# Mutating a helical minibinder against Vibrio LolB

The target was the outer membrane lipoprotein insertase LolB from an unclassified Vibrio, or possibly one domain of it: MKIIQKYCIYLSLIFFVSACSTLPEESAINVEWEKHSTQLSNIRSFQATGKLGYRGPKDTVSLNFYWKHTEKESELRLINFLGSTVLTLIMTPDGSKVITSDDQIYENKDANLLFAELTGLEFPVSQLKHWIKGLPIQADDYQFNETNTLKSLQKRSRSRNWTLDYTRYQDYDGLPLPNQMTLKSTDTKIKIAVSKWVINS

The starting design was a 75-residue minibinder: QEEEELEEYEREERLFERYNKIIDRLFESGDYERALEFIERLLRSDVFRRFDLFFRVRLRARFFRYMRKYRRRRR

Structure prediction before any mutation:
Amino acid sequence: MKIIQKYCIYLSLIFFVSACSTLPEESAINVEWEKHSTQLSNIRSFQATGKLGYRGPKDTVSLNFYWKHTEKESELRLINFLGSTVLTLIMTPDGSKVITSDDQIYENKDANLLFAELTGLEFPVSQLKHWIKGLPIQADDYQFNETNTLKSLQKRSRSRNWTLDYTRYQDYDGLPLPNQMTLKSTDTKIKIAVSKWVINS
Amino acid sequence: QEEEELEEYEREERLFERYNKIIDRLFESGDYERALEFIERLLRSDVFRRFDLFFRVRLRARFFRYMRKYRRRRR
Repeated sequence: MKIIQKYCIYLSLIFFVSACSTLPEESAINVEWEKHSTQLSNIRSFQATGKLGYRGPKDTVSLNFYWKHTEKESELRLINFLGSTVLTLIMTPDGSKVITSDDQIYENKDANLLFAELTGLEFPVSQLKHWIKGLPIQADDYQFNETNTLKSLQKRSRSRNWTLDYTRYQDYDGLPLPNQMTLKSTDTKIKIAVSKWVINS
Repeated sequence: QEEEELEEYEREERLFERYNKIIDRLFESGDYERALEFIERLLRSDVFRRFDLFFRVRLRARFFRYMRKYRRRRR
């Protein structure tokens, strides 16, 4: 084999490696659901950062989100393309509040009612802290994928039927966590992409 | 020359503030039923349906705040 031919082979291998490094690695970890669900339940605090794509009957909007959750307080911030916080949702054991971009504060003991009143979207937002990490607490039904994490869950509300599809998982210190999800109902689709998880238990 | 979306957002903010002044004036004058009906008509209007989603959120939020104030004061 001539020296020039060896360098061509090495150069082609470099190209293959570079192409592979441009895509996020999807989790291939097979779990035992009972053990996995216990591990997810032991996540008592987390931070999640990412993007949310909303598509409704009249709107298509892309947002950044920052979510900080502890047992005492869950704070979800939605940030628009201009860098403005357009909505902050805060949930505690004692109630909930929403802060709008004009710094007005709206409170209700029932977070789901508050969210529905403000957005017109009847969604069980109080359950999302469980569902975003792949735990189907108070879902009406759910299904597993080939690796025994959640594939999807369903929740019926008074006016809407919701499906959350878990489309992609990524490993975080050996723990598969959802990093791409699609939440949908009849006329609404919300794509959720988590770019960063910080887990503190 | 710059972001068309920013100019549209600022125009919507100015128009939203005009609506807020009308609504607040009606409530301050005691015309609560008309103020609440005005908000509901805005939320259903074709013009306002085209506003950024979060202006509609803010208008709905104001409606429920004033509805609760109205119910409390009638008692």

The site on the target combined nonpolar strand residues (Val61, Leu63, Val86, Leu87) with Tyr106 and a helical stretch from Ala116 to Thr119. Its loops offered charges at Lys58, Asp59 and Asp102, and a hydrophobic patch at Phe81 and Leu82. The binder's fourth helix made most of the contacts, while its first helix met that patch.

Every structure and binding outcome described here was predicted by computation, and none was measured.

## The first helix and the edges of the site

Trial 1 changed the binder's Tyr9 to Trp. The tyrosine, in the first helix, had rested against target Leu82. Judged against the starting design, the mutation diminished predicted binding and was dropped. The tryptophan left Leu82 and only grazed target Asn80, suggesting that its larger ring fitted poorly beside this loop.

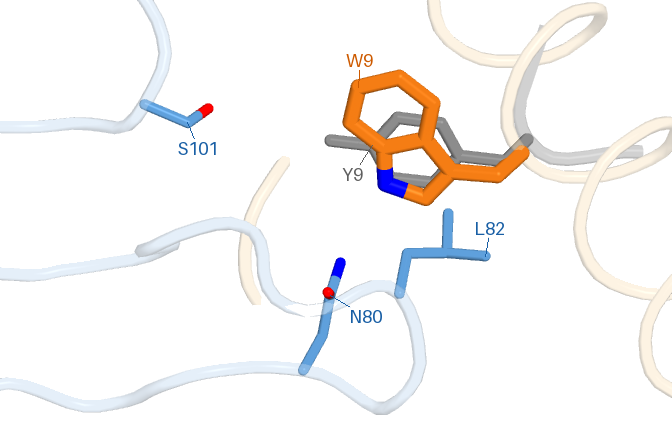
Binder Tyr9 to Trp, with the old side chain in gray, the new one in orange, and target Asn80, Leu82 and Ser101 in blue. In every panel, a dashed line is a polar contact in that particular model; the text follows the consensus of the predictions, so the two can differ.

Trial 2 changed the binder's Tyr9 to Phe, removing only the hydroxyl from the ring that lay on target Leu82. In this variant, predicted recognition of the target was poorer, so tyrosine stayed. The phenylalanine still packed against Leu82. The hydroxyl therefore seemed to matter, although the contacts did not reveal why.

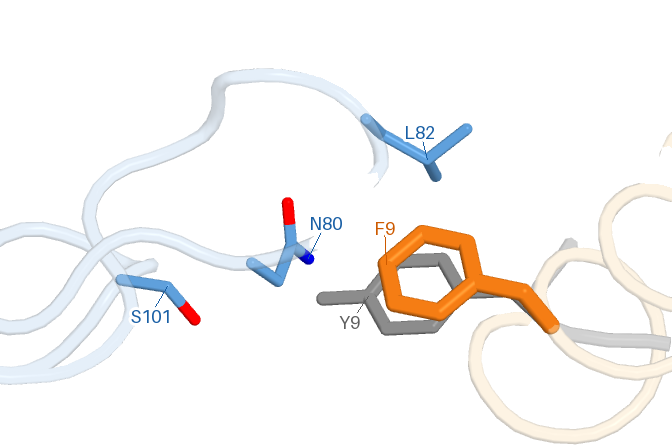
Binder Tyr9 to Phe, beside target Asn80, Leu82 and Ser101.

Trial 3 changed Arg49 to Lys in the binder's third helix, where the arginine lay against target Lys58 although both were positive. Of the starting design and this variant, neither was predicted to be the better binder, and arginine was retained. The lysine made no lasting contact with the target. Relief from charge repulsion may have offset the lost packing, or both may have mattered little.

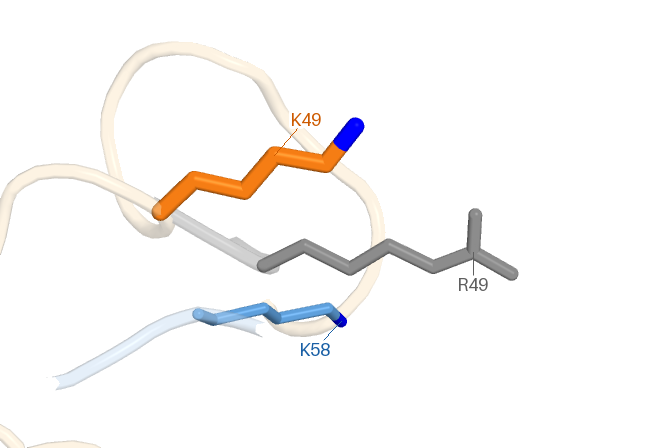
Binder Arg49 to Lys, beside target Lys58.

Trial 4 changed the binder's Tyr9 to Arg, replacing the ring on target Leu82 with a flexible, charged chain. Compared with the starting design, the mutation weakened modelled binding and was set aside. The arginine only brushed target Asn80 and Leu82, and binder Arg58 lost its hydrogen bond to target Ser101. Like tryptophan and phenylalanine, arginine apparently could not reproduce the fit of tyrosine.

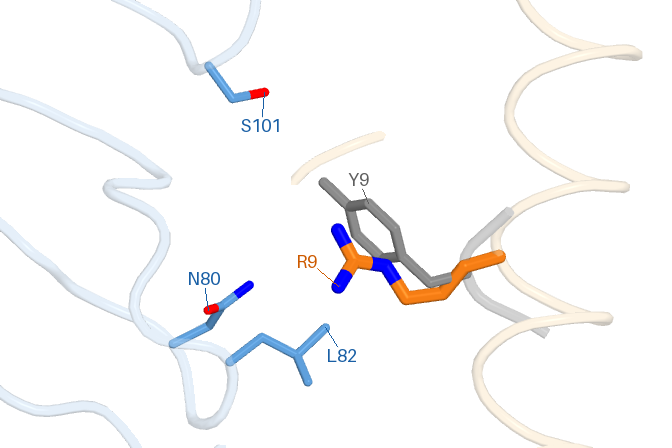
Binder Tyr9 to Arg, with target Asn80, Leu82 and Ser101.

Trial 5 changed Phe64 to Arg in the binder's fourth helix, where the ring had leaned on target Glu117. Computed recognition was poorer in this variant, and phenylalanine stayed. Despite its complementary charge, the arginine made only glancing contact with target Glu117 and Leu118. Binder Arg65 gained packing against target Gln104, but binder Arg49, Leu53 and Phe54 lost theirs against target Lys58, Tyr54 and Leu78, respectively. The ring may have helped seat the whole helix.

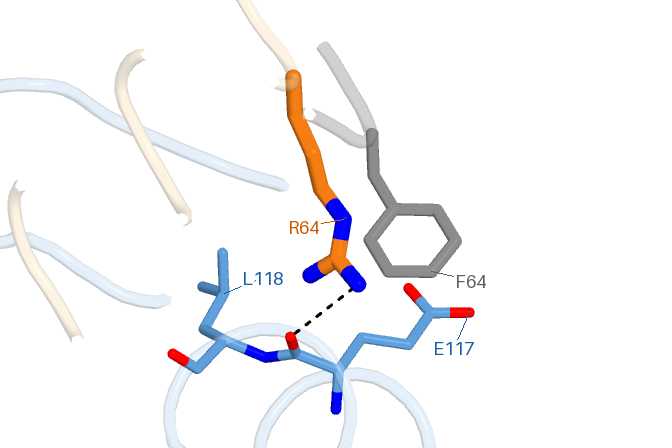
Binder Phe64 to Arg, with target Glu117 and Leu118.

Trial 6 changed Leu6 to Val in the binder's first helix, shortening another side chain that touched target Leu82. Of the starting design and this variant, the better predicted binder was the variant, which became the best design so far. The valine also rested on Leu82, so the contacts did not explain the gain. A more compact hydrophobic group may simply have sat more comfortably against the loop.

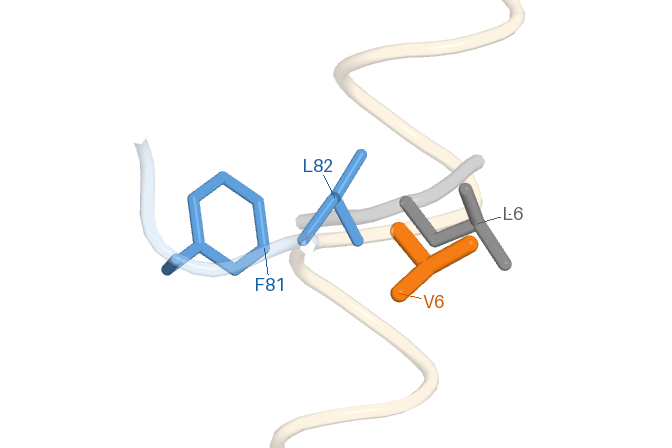
Binder Leu6 to Val, beside target Phe81 and Leu82.

## The fourth helix across the target's strands

Trial 7, built on the Val6 design, changed the binder's Arg56 to Met. The arginine had formed a salt bridge with target Asp59. Judged against the best design so far, the mutation greatly diminished predicted binding and was discarded. The methionine merely skimmed target Leu118, while the backbone of binder Leu53 picked up a hydrogen bond to Asp59. Methionine is long but neutral, so the missing charge pair was the likely cost.

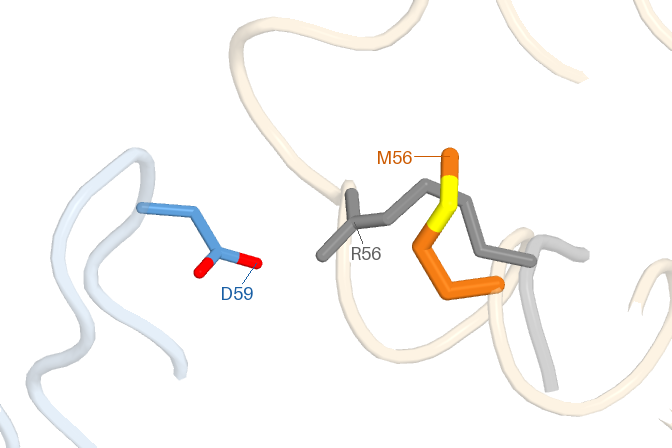
Binder Arg56 to Met, with target Asp59.

Trial 8 changed the binder's Leu53 to His. The leucine had nestled against target Tyr54, Asp59 and Val61. In this variant, modelled recognition was much poorer, and leucine was kept. The histidine hydrogen-bonded to target Asp59 and the Thr119 backbone, and packed against target Asp59, Val61 and Leu121. However, binder Glu5, Arg49 and Phe54 each lost packing. Burying a polar ring means stripping away its water, and the new hydrogen bonds may not have repaid that cost.

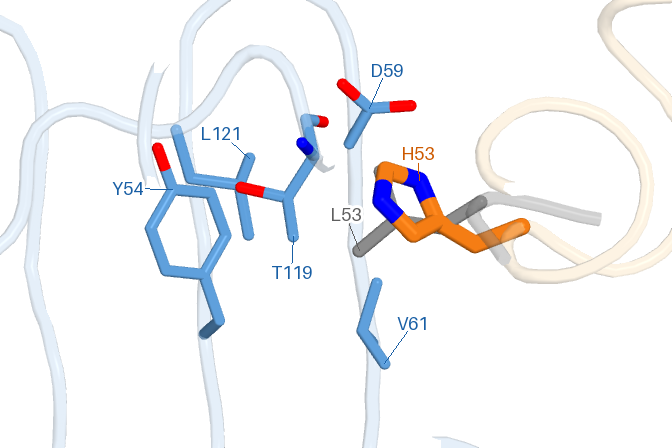
Binder Leu53 to His, among target Tyr54, Asp59, Val61, Thr119 and Leu121.

Trial 9 changed the binder's Arg60 to Tyr. The arginine had hydrogen-bonded to the backbone of target Ala116, Glu117 and Leu118, and lay against Leu118 and Thr119. Between this variant and the best design so far, the latter was by far the better predicted binder and remained in place. The variant could not be placed reliably on the target, leaving its contacts unknown. Arginine can donate hydrogen bonds to several carbonyls at the end of a helix, a role that tyrosine probably could not fill.

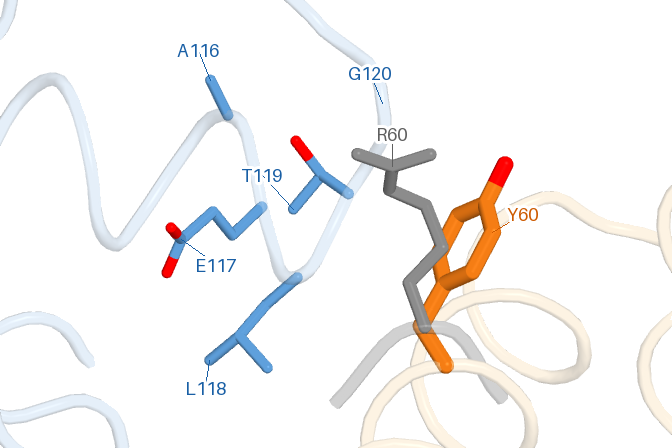
Binder Arg60 to Tyr, with target Ala116, Glu117, Leu118, Thr119 and Gly120.

Trial 10 changed the binder's Phe54 to Leu. The ring had covered target Leu63, Leu78, Val86 and Leu87. Relative to the best design so far, the mutation reduced computed binding and was not kept. The leucine touched target Val61 and Val86, and the binder shifted. Binder Ser45 and Asp46 now engaged target Lys58 in place of binder Arg49, and binder Phe51 reached target Phe81. The shift also broke the salt bridge between binder Arg56 and target Asp59, plausibly outweighing those gains.

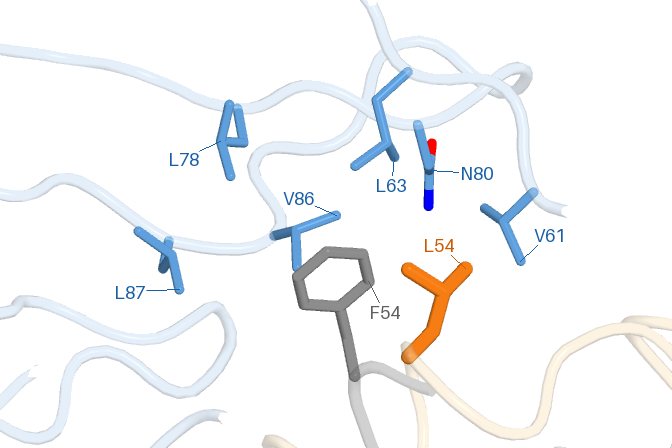
Binder Phe54 to Leu, among target Val61, Leu63, Leu78, Asn80, Val86 and Leu87.

Trial 11 changed the binder's Val57 to Ile, adding a carbon to a side chain that sat against target Leu118 and Thr119. Predicted recognition was intact but no better, so valine stayed. The isoleucine kept the same partners, while binder Arg60 lost its packing on Thr119. There seemed to be room for the extra carbon but no reward for it.

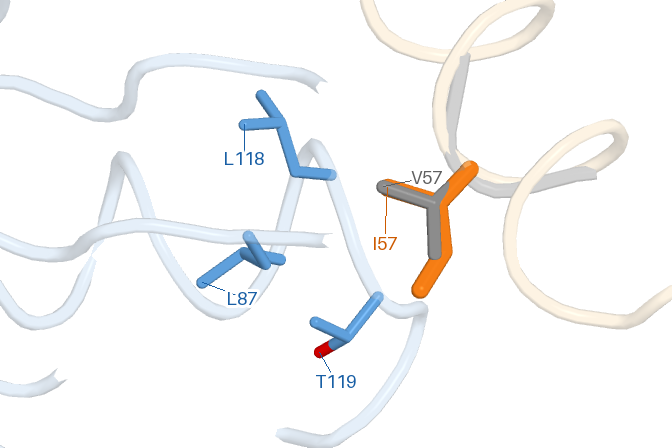
Binder Val57 to Ile, with target Leu87, Leu118 and Thr119.

Trial 12 changed the binder's Phe64 to Lys, again replacing the ring on target Glu117 with a positive charge. Of the two designs, the best design so far was expected to bind far better, and it was retained. The lysine did form a salt bridge with Glu117 and packed against target Leu118, and binder Val6, Tyr9 and Ala61 gained contacts. Yet binder Arg49, Leu53 and Phe54 lost the same packing as in trial 5. That repetition suggested that the ring supported the wider interface in a way that a charge pair could not.

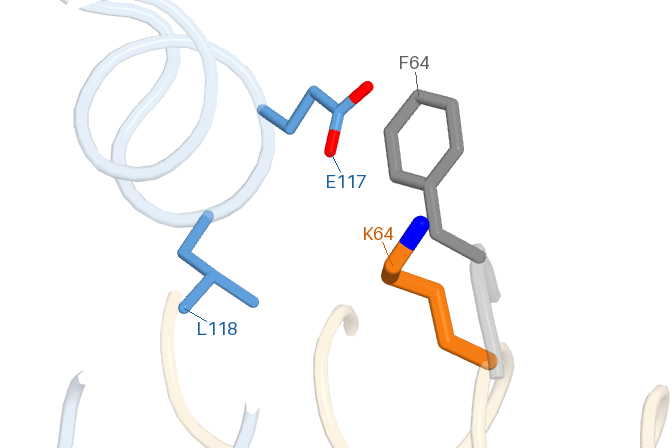
Binder Phe64 to Lys, with target Glu117 and Leu118.

Trial 13 changed the binder's Phe54 to Val, putting a small branched group where the ring had met target Leu63, Leu78, Val86 and Leu87. Judged against the best design so far, the mutation improved predicted binding, and it was carried forward with Val6. The valine packed only against target Val86, and the binder shifted. Binder Asp52 now lay against target Asn80 and hydrogen-bonded to it, while binder Leu53 exchanged target Tyr54 for Leu63. Binder Val6 and Val57 lost their packing on target Leu82 and Leu118, respectively.

Since leucine had fared worse here, removing the ring was not enough. Valine's particular shape may have allowed a better seating that, unlike leucine's, preserved the salt bridge to target Asp59.

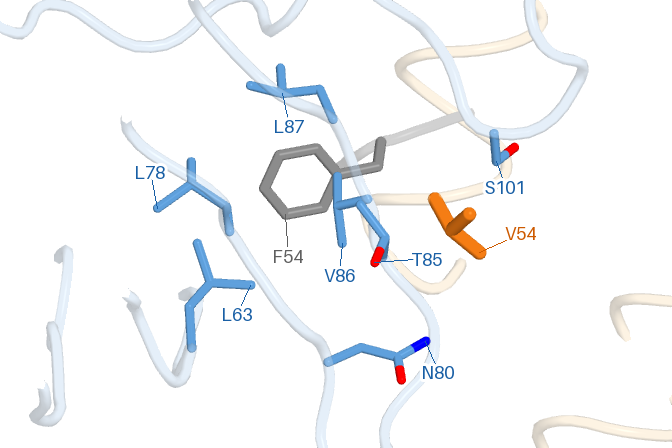
Binder Phe54 to Val, among target Leu63, Leu78, Asn80, Thr85, Val86, Leu87 and Ser101.

## Around target Phe81 and Tyr106

Trial 14, built on the design carrying Val6 and Val54, changed the binder's Glu5 to Arg. This first-helix glutamate had rested on target Phe81. In the variant, modelled recognition was essentially unchanged, and glutamate stayed. The arginine also lay on Phe81, suggesting that the contact depended more on the side chain's carbon stem than on its charge.

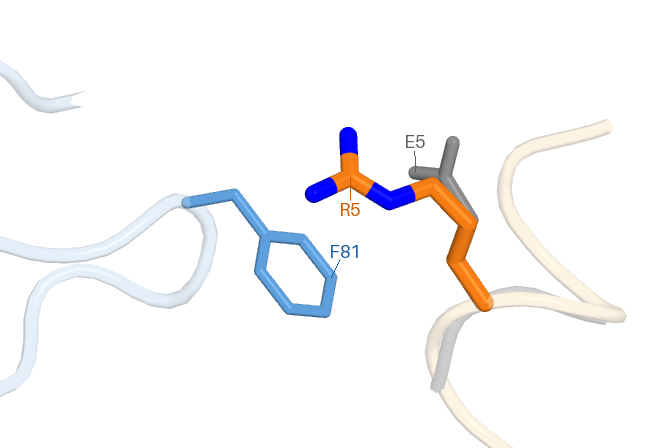
Binder Glu5 to Arg, beside target Phe81.

Trial 15 changed Ala61 to Phe in the binder's fourth helix. The alanine had packed against target Tyr106 and hydrogen-bonded to it through its own backbone. Of this variant and the best design so far, the latter was the better predicted binder, so alanine was kept. The phenylalanine spread over target Thr100, Gln104, Ile105, Tyr106 and Leu118, but hydrogen bonds from binder Arg58 to target Ser101 and from binder Arg65 to target Tyr106 disappeared. Its bulk probably hindered the close approach that those neighbors needed.

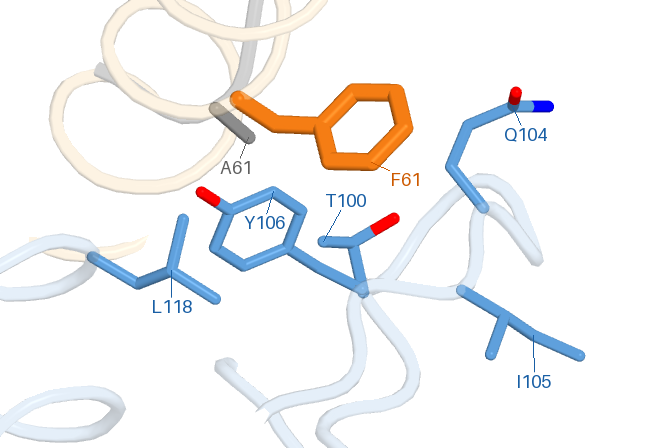
Binder Ala61 to Phe, among target Thr100, Gln104, Ile105, Tyr106 and Leu118.

Trial 16 changed the binder's Arg62 to Val, at a fourth-helix position that only grazed target Tyr106. Judged against the best design so far, the mutation made no appreciable difference to predicted binding and was not adopted. The valine's contact with Tyr106 was also faint, suggesting that this position contributed little to the interface.

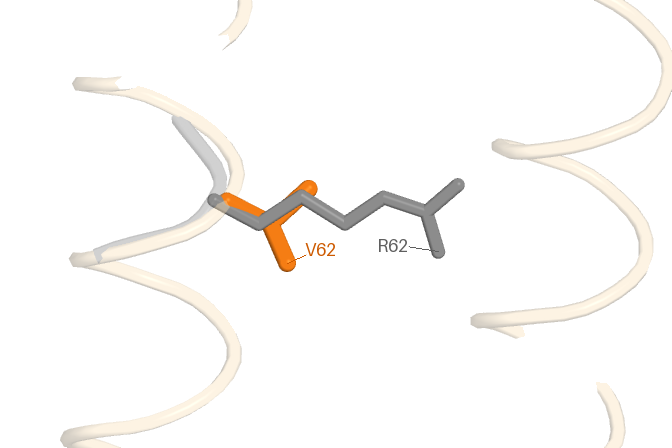
Binder Arg62 to Val, with no target residue near enough to be drawn.

## The interface as a whole

The best design overall carried Leu6 to Val and Phe54 to Val, and was predicted to bind far better than the start, with a confidently modelled interface. Its sequence was: QEEEEVEEYEREERLFERYNKIIDRLFESGDYERALEFIERLLRSDVFRRFDLVFRVRLRARFFRYMRKYRRRRR

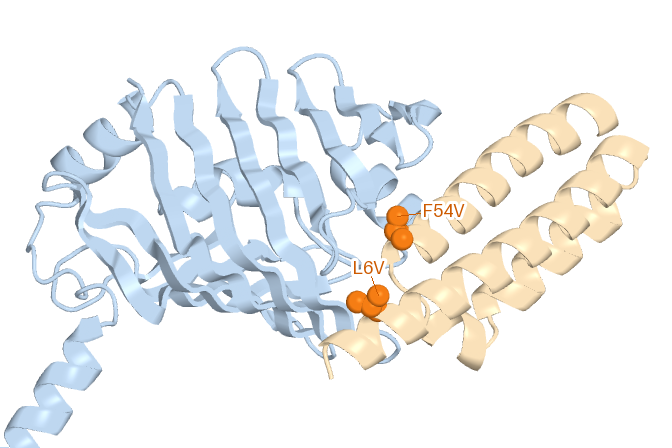
The final complex, with the target in pale blue, the binder in pale orange, and the mutated side chains Val6 and Val54 as orange spheres.

The predictions favored a fourth helix with a compact hydrophobic center. Binder Leu53, Val54 and Val57 together covered target Val61, Leu63, Val86 and Leu87. Position 54 did best with valine, and position 57 accepted valine or isoleucine. Around that center, the predictions strongly favored arginine at binder position 56, paired with target Asp59, and at position 60, bonded to the target backbone at Glu117. Binder Arg58 and Arg65 added polar contacts with target Ser101, Asp102 and Tyr106, though neither was tested by mutation.

Farther out, the predictions favored a binder with small Ala61 against target Tyr106, aromatic Phe64 against target Glu117, and Tyr9 on target Phe81 and Leu82. Valine was preferred to leucine at binder position 6, while positions 5, 49 and 62 tolerated the replacements tried.

The binder changes to avoid, according to the predictions, were replacing Tyr9, Arg56 or Arg60, and introducing a polar ring at 53, leucine at 54, bulk at 61 or a positive charge at 64. Added contacts often came at the expense of existing ones, so each side chain had to be judged by how the whole binder sat on the target.